A tyrosine on a β-strand, beside a loop carrying two leucines, marked the site on thioredoxin reductase from Alphaproteobacteria where a 78-residue helical minibinder was modelled. All structures and outcomes described here came from computation, not from experiment.

Target: MPIPRNSYEVAVIGAGITGLAAATEAARCGLKTALIDEGLLGGLIINVGDIHGHPGATGVSGADLINTMLGEALEAGVDYCPVAITDLSRQGDHWRLGEITAAHVILGTGAELGTLAVPGETELNGRGVSQCAFCDGGLYKEQDVAVIGGGDAAFQEALHLANLCANVTMVLRGLKPRARPAFVRQAADRDNMHFCWQTEVVEIKGAEGVEAIELRNIESGESETLAVAAVFPFIGLAPRTGLVSAACDESGALLVDEHMKTDQPSLYAAGAVRAGHGGQIAHAIADGKTAAQDIWRSGY

Starting binder: DPKSNLNSYIKYFRLQVKAVLKSGSEDPDEQLEKFFERFVRYLRFYKDGFTEEEIEEIIEEVREEFEEAIEEYRKKRR

Predicted starting complex, target first:
């Protein structure tokens, strides 16, 4: 391919908040920059109704933040590449990403919601198994649904579903939730919210869609079947590191230095994919900018 | 604010379409169709402050805009 636009100084993989920040900063520094993502630009934050942890953005929706950042990336001249990258290989002094080559790579692939890893989950994904109550909750209006998890995300999504669904059953492995007391109290005050403590999902059942889940009490071992039209797992995040073989911590998050550099040459990791990430939007933005600025300082 | 959130989502959809069309992708239809399906799902879900008829009218207007944008893209690629 003799097309010059396939050769870049910086390739940013993943177009979430981190990737948008990194790509915009790199382009503003004058670097020829590709932003690579086959999915939704902006990532998971598009579904957050109220932003926290970003100066000047309190009370701003995820869509508003994404609109601002995407607009800035387009104005900065970032080349958006809506393709899937299935391998990343070093070739001399550059990286190859399918038909794209780049001198430096910033991995901003974030983290994915953990899976239950039980029978029925994969088969019924998109047919009652959903990781976005804001997107899909309306499909189950006035029906019974289950939310799996006990953290802030699980409770926020369950409270949203409780405004739409007949009954929301939360399934939690622990004796008490990990969510903030305010969310827990709001959920406890809802007549249509129910709780299965010390309980895990062992199977998701249904033919053309979810019809039930099989539950098992962790302490007693007793099983029960819960009839539900949908299951919403919110059981944690797993860093998306499958493209690279770089040093990682016990959770699989990529180890980086203060400049977001991994132990691999000219490979950076920023945001939720890297170890020690603080978890806030402001941290993701700062990571992306730090990586881009280090690339600029290193040879441009 | 329900109406503010809806406007932000419509703007997001438009920016997504613009980004994909600018990219010069060889096969943008599948990606754009996924975006549109998600957008329609969001509009129907977010009915607070709107009647069902108002939401369907908005969906139809955006559908026409989406289809025009795709057709213009296909003409440039032929």
């Amino acid at each position: 391919m003799p097309i010059p636009r396939n050769s870049y100084e910086v390739a940013v993989i993943g177009a979430g908040i981190t990737g948008l920040a990194a790509a915009t900063e790199a382009a503003r520094c004058g670097l020829k920059t590709a932003l690579i993502d086959e999915g939704l630009l902006g990532g998971l934050i598009i579904n957050v109704g109220d932003i926290h942890g970003h100066p000047g953005a309190t009370g701003v929706s995820g869509a508003d933040l994404i609109n601002t950042m995407l607009g800035e990336a387009l104005e900065a001249g970032v080349d958006y590449c809506p393709v899937a990258i299935t391998d990343l290989s070093r070739q001399g002094d550059h990286w190859r990403l399918g038909e794209i080559t780049a001198a430096h790579v910033i991995l901003g692939t974030g983290a994915e919601l953990g899976t239950l890893a039980v029978p029925g989950e994969t088969e019924l994904n998109g047919r009652g198994v959903s990781q976005c109550a804001f997107c899909d909750g309306g499909l189950y209006k006035e029906q019974d649904v289950a939310v799996i998890g006990g953290g802030d995300a699980a409770f926020q999504e369950a409270l949203h579903l409780a405004n739409l669904c007949a009954n929301v059953t939360m399934v939690l492995r622990g004796l008490k939730p990990r969510a903030r007391p305010a969310f827990v109290r709001q959920a406890a005050d809802r007549d249509n919210m129910h709780f299965c403590w010390q309980t895990e999902v062992v199977e998701i059942k249904g033919a053309e869609g979810v019809e039930a889940i099989e539950l098992r009490n962790i302490e007693s071992g007793e099983s029960e079947t819960l009839a539900v039209a949908a299951v919403f797992p919110f059981i944690g995040l797993a860093p998306r590191t499958g493209l690279v073989s770089a040093a990682c911590d016990e959770s699989g998050a990529l180890l980086v230095d203060e400049h977001m550099k991994t132990d691999q040459p000219s490979l950076y990791a920023a945001g939720a994919v890297r170890a020690g990430h603080g978890g806030q939007i402001a941290h993701a933005i700062a990571d992306g900018k730090t990586a881009a600025q280090d690339i600029w300082r290193s040879g441009y | 604010d329900p109406k503010s959130n809806l406007n932000s989502y419509i703007k997001y959809f438009r920016l997504q379409v613009k980004a994909v069309l600018k990219s010069g992708s060889e096969d943008p239809d599948e990606q754009l169709e996924k975006f549109f399906e998600r957008f329609v799902r969001y509009l129907r879900f977010y009915k607070d402050g709107f009647t069902e008829e108002e939401i369907e009218e908005i969906i139809e207007e955006v559908r026409e805009e989406f289809e025009e944008a795709i057709e213009e893209y296909r003409k440039k690629r032929r």

Each step made one or more swaps in the parent, the best design up to that point.

## Step 1: Q16D/Y46S

In binder helix 1, Gln16 lay against target Leu41 and hydrogen-bonded to its backbone, while the binder's loop residue Tyr46 had no stable contact. The pair was predicted to be deleterious, and no reliable binding mode emerged. Aspartate, shorter and unable to donate a side-chain hydrogen bond, may have been a poor substitute for glutamine.

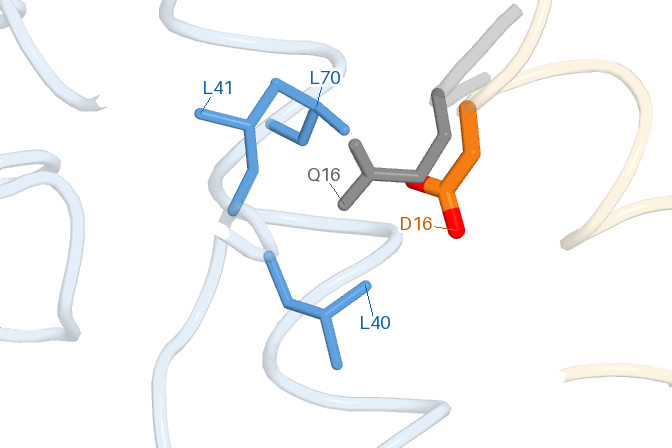
Q16D overlaid on the parent's pose, with the old side chain gray, the new one orange, and target Leu40, Leu41 and Leu70 blue. These views use one predicted model apiece and draw its polar contacts as dashes; a bond that most other predictions lack is treated as absent in the text.

## Step 2: S23W

Ser23, in the loop after binder helix 1, rested on target Tyr80 and Pro82. Tryptophan was predicted to be neutral and was not kept. It reached target Cys81, Pro82, Val83 and Ile100, but the binder shifted and lost packing at target Asn67 and Leu40, perhaps cancelling the gain.

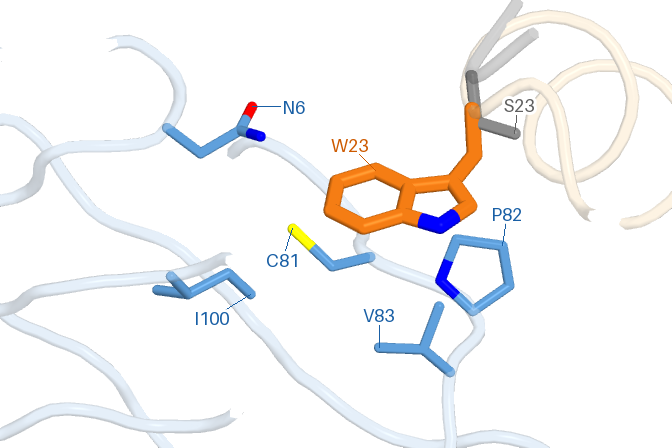
S23W in the new pose, near target Cys81, Pro82, Val83 and Ile100.

## Step 3: K11M/Y12D/K18R/S23L

Binder Tyr12 contacted target Ile46 and Ile66 and hydrogen-bonded to the Leu41 backbone. The binder's Lys11 touched target Asn67, its Lys18 grazed target Leu74, and its Ser23 met target Tyr80 and Pro82. Predicted to be deleterious, the variant could not be placed reliably. A charge beside two isoleucines was a plausible cause, though not tested alone.

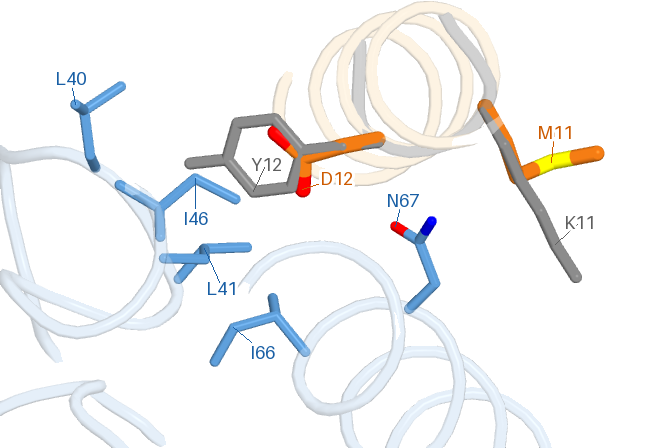
Y12D/K11M on the parent's pose, near target Leu41, Ile46, Ile66 and Asn67.

## Step 4: K22G/S23E

Binder Lys22 brushed target Leu74, next to Ser23's contacts with target Tyr80 and Pro82. These swaps were predicted to be deleterious and left the docking uncertain. Glycine may have loosened the helix end, or glutamate may have suited the largely nonpolar patch poorly.

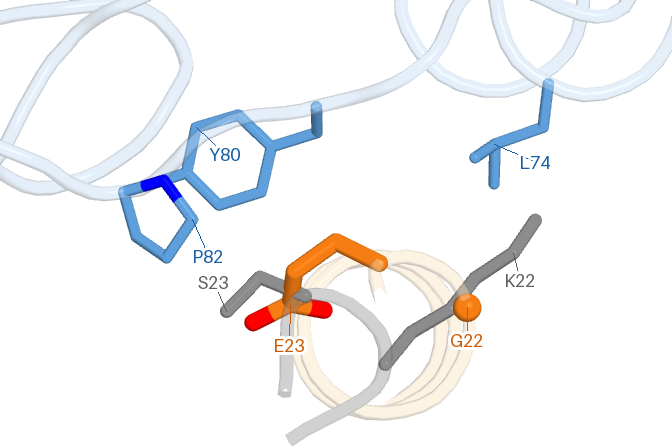
S23E/K22G beside target Leu74, Tyr80 and Pro82.

## Step 5: Y9K/K18Y/V20I/K22Y

Binder Tyr9 sat against target Ile46 and Ala63, while the other three residues only skimmed target Leu74 or Tyr80. The set was predicted to be deleterious. With no dependable pose to inspect, loss of the Tyr9 ring remained only a possible explanation.

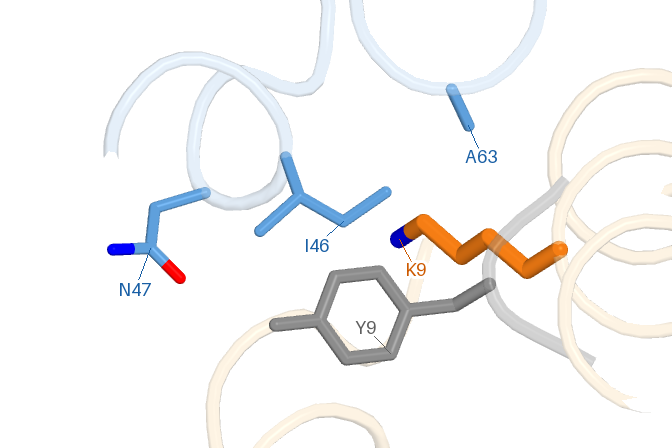
Y9K near target Ile46, Asn47 and Ala63.

## Step 6: K22R/S25M

Binder Lys22 scarcely reached target Leu74, and Ser25 in the binder loop touched target Pro82. The pair was predicted to be beneficial and became the parent. Arg22 lay along target Leu74 and hydrogen-bonded to its backbone, Met25 kept the proline contact, and binder Tyr46 gained target Ile51. Arginine's reach and methionine's larger nonpolar surface could each have helped.

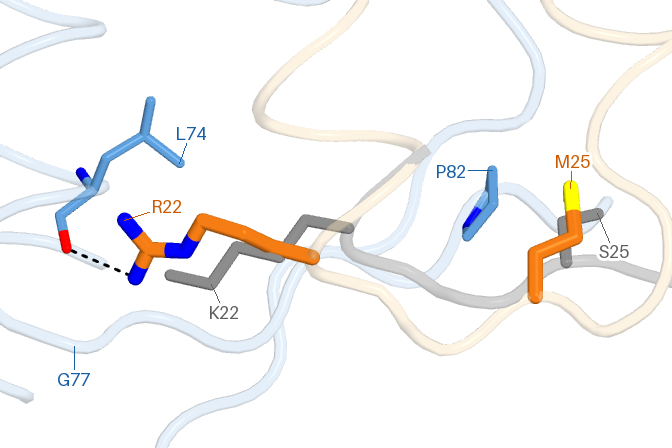
K22R/S25M with target Leu74, Gly77 and Pro82.

## Step 7: K18E/A19L

In helix 1 of this parent, Lys18 leaned on target Leu74 and Ala19 on target Tyr80. Replacing them was predicted to be deleterious. Leu19 touched target Leu70, Leu74 and Tyr80, but the binder moved, its Glu18 disengaged, and its Gln16 lost the hydrogen bond to target Leu41. The added bulk may have displaced the helix.

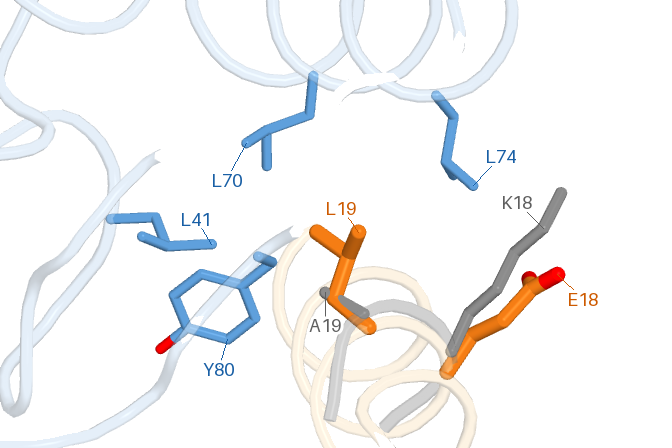
A19L/K18E near target Leu41, Leu70, Leu74 and Tyr80.

## Step 8: F35K

Phe35 in binder helix 2 covered target Gly39 and Leu40. This single swap was predicted to be beneficial and was carried forward. Lysine hydrogen-bonded to target Tyr80 and the Gly39 backbone, suggesting that a flexible donor served these polar groups better than a ring. Binder Tyr9 and Gln31 also gained bonds to the target backbone.

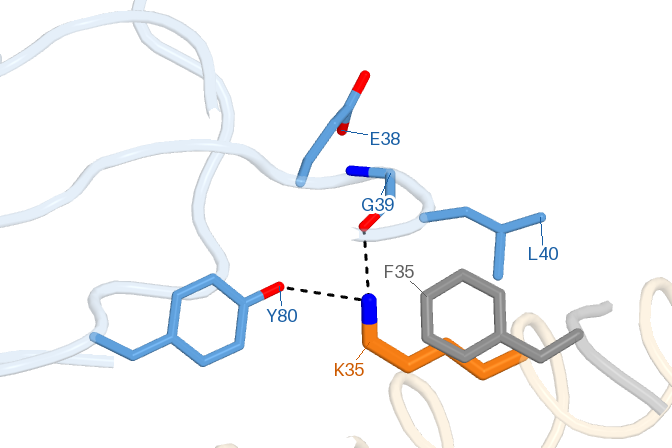
F35K among target Glu38, Gly39, Leu40 and Tyr80.

## Step 9: G24P/Q31H/Y42F

Gly24 in the binder loop had no regular partner. In helix 2, Gln31 hydrogen-bonded to the backbones of target Glu38 and Pro82, and Tyr42 touched target Leu40, Ile46 and Asn47. The trio, predicted to be beneficial, was adopted. Pro24 met target Asp79, His31 retained the Pro82 contacts, and Phe42 made no lasting contact. Binder Ser23 gained a bond to the target's Tyr80 backbone, possibly because proline stiffened the loop.

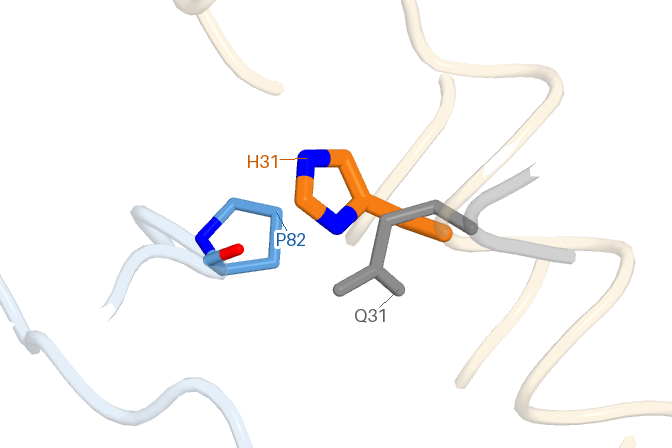
Q31H in the new pose, beside target Pro82.

## Step 10: Y12N/D48S

Binder Tyr12 nestled among target Leu41, Ile46 and Ile66, whereas the binder's loop residue Asp48 had no stable contact. The change was predicted to be deleterious. Asn12 hydrogen-bonded to target Asn67, but the pose moved, and binder Ser23 and Lys35 lost their bonds to target Tyr80. Losing those bonds along with the ring's packing may have outweighed the gain.

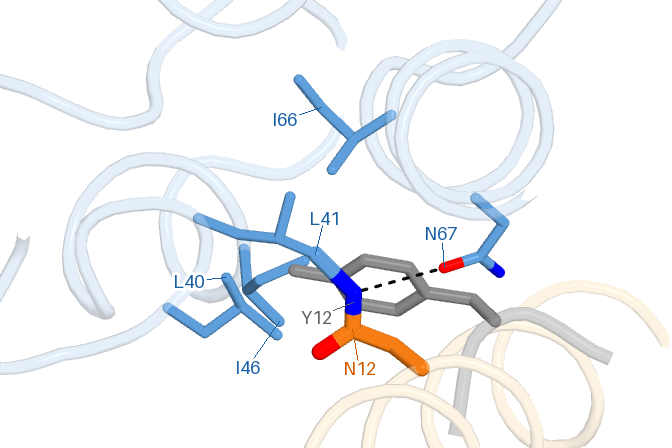
Y12N near target Leu41, Ile46, Ile66 and Asn67.

## Step 11: P2S

Pro2, at the start of binder helix 1, made no consistent target contact. Serine was predicted to be neutral, and the parent stayed. Although a few contacts changed elsewhere, this position probably lay too far from the target to matter.

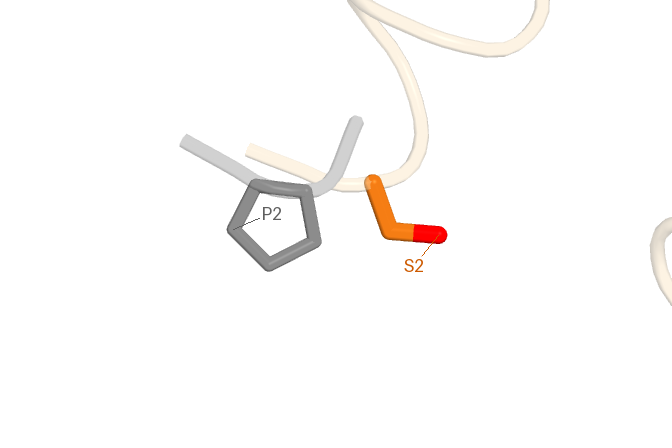
P2S, with no target residue close enough to draw.

## Step 12: S8N/R22L/K35R

Binder Ser8, Arg22 and Lys35 hydrogen-bonded to the target's Asp64, Leu74 backbone and Tyr80, respectively. Swapping all three was predicted to be deleterious. In a shifted pose, Arg35 bonded to target Gly39 and Tyr80, but Asn8 lost the aspartate and Leu22 let go of the target, making those two the likelier causes.

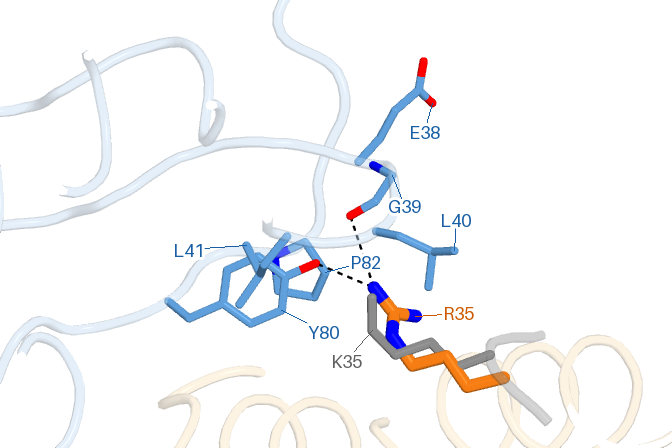
K35R with target Gly39, Leu40, Tyr80 and Pro82.

## Step 13: L6M/Y12N/F39Y/G49L

Of these binder residues, only Tyr12 steadily engaged the target, at Leu41, Ile46, Ile66 and Asn67. The combination was predicted to be beneficial and became the parent. Asn12 again bonded to target Asn67, Tyr39 in helix 2 met target Leu40, Leu49 grazed target Gly49, and Met6 stayed unengaged. As the binder shifted, its Gln16, Lys35 and Arg38 gained bonds to the backbones of target Leu41, Gly39 and Glu38. Given step 10, the accompanying swaps probably made the difference, though none was isolated.

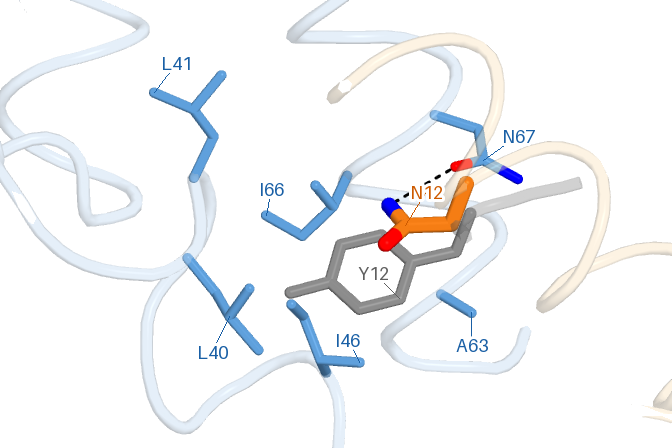
Y12N near target Leu41, Ile46, Ala63, Ile66 and Asn67.

## Step 14: S8L/P28I

Ser8 in binder helix 1 hydrogen-bonded to target Asp64, while Pro28 in helix 2 had no steady partner. The pair was predicted to be beneficial and was kept. Leu8 packed against the aspartate and retained its backbone bond to target Asn67, while Ile28 remained off the interface. Better packing or greater helix stability could have explained the result.

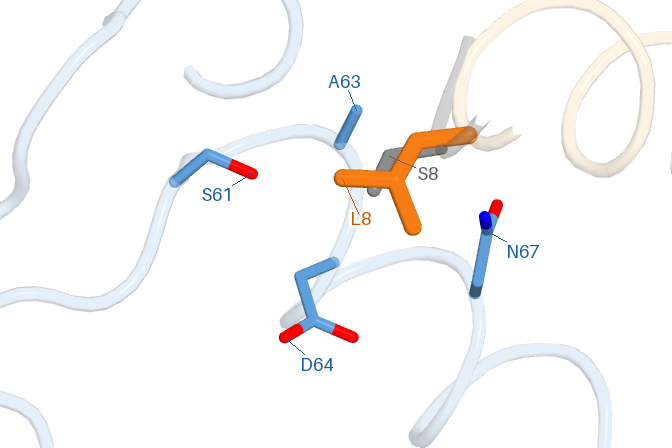
S8L beside target Ser61, Ala63, Asp64 and Asn67.

## What the predictions favored

The design from step 14 was the best overall and was predicted to be far better than the start.

Final binder: DPKSNMNLYIKNFRLQVKAVLRSPMEDIDEHLEKKFERYVRFLRFYKDLFTEEEIEEIIEEVREEFEEAIEEYRKKRR

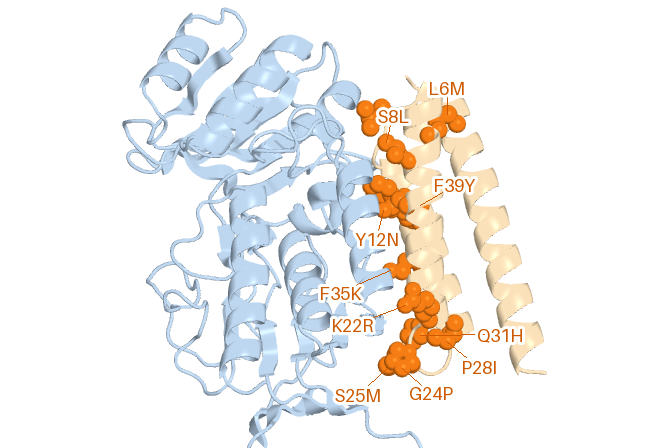
The final complex, with the target pale blue, the binder pale orange, and side chains that differ from the start as orange spheres.

On binder helix 1, the predictions favored nonpolar or aromatic side chains at 8, 9 and 15, facing target Ile46 and the helix from Ala63 to Leu70. They also favored a small residue at 19 and long hydrogen-bond donors at 16 and 22 for the backbones of target Leu41 and Leu74. Binder Ser23, Pro24, Met25 and His31 followed the target from Asp79 to Pro82. On helix 2, cationic Lys35 and Arg38 engaged target Tyr80, Gly39 and Glu38, while aromatic rings at 39 and 42 covered target Leu40 in the final model.

The predictions disfavored variants with acids at binder positions 12, 16, 18 or 23, lysine at 9, leucine at 19, or glycine, tyrosine or leucine at 22, although each came with other swaps. Asparagine at 12 was favored only in a design that also gained hydrogen bonds to the backbone of the target's Glu38–Leu41 loop.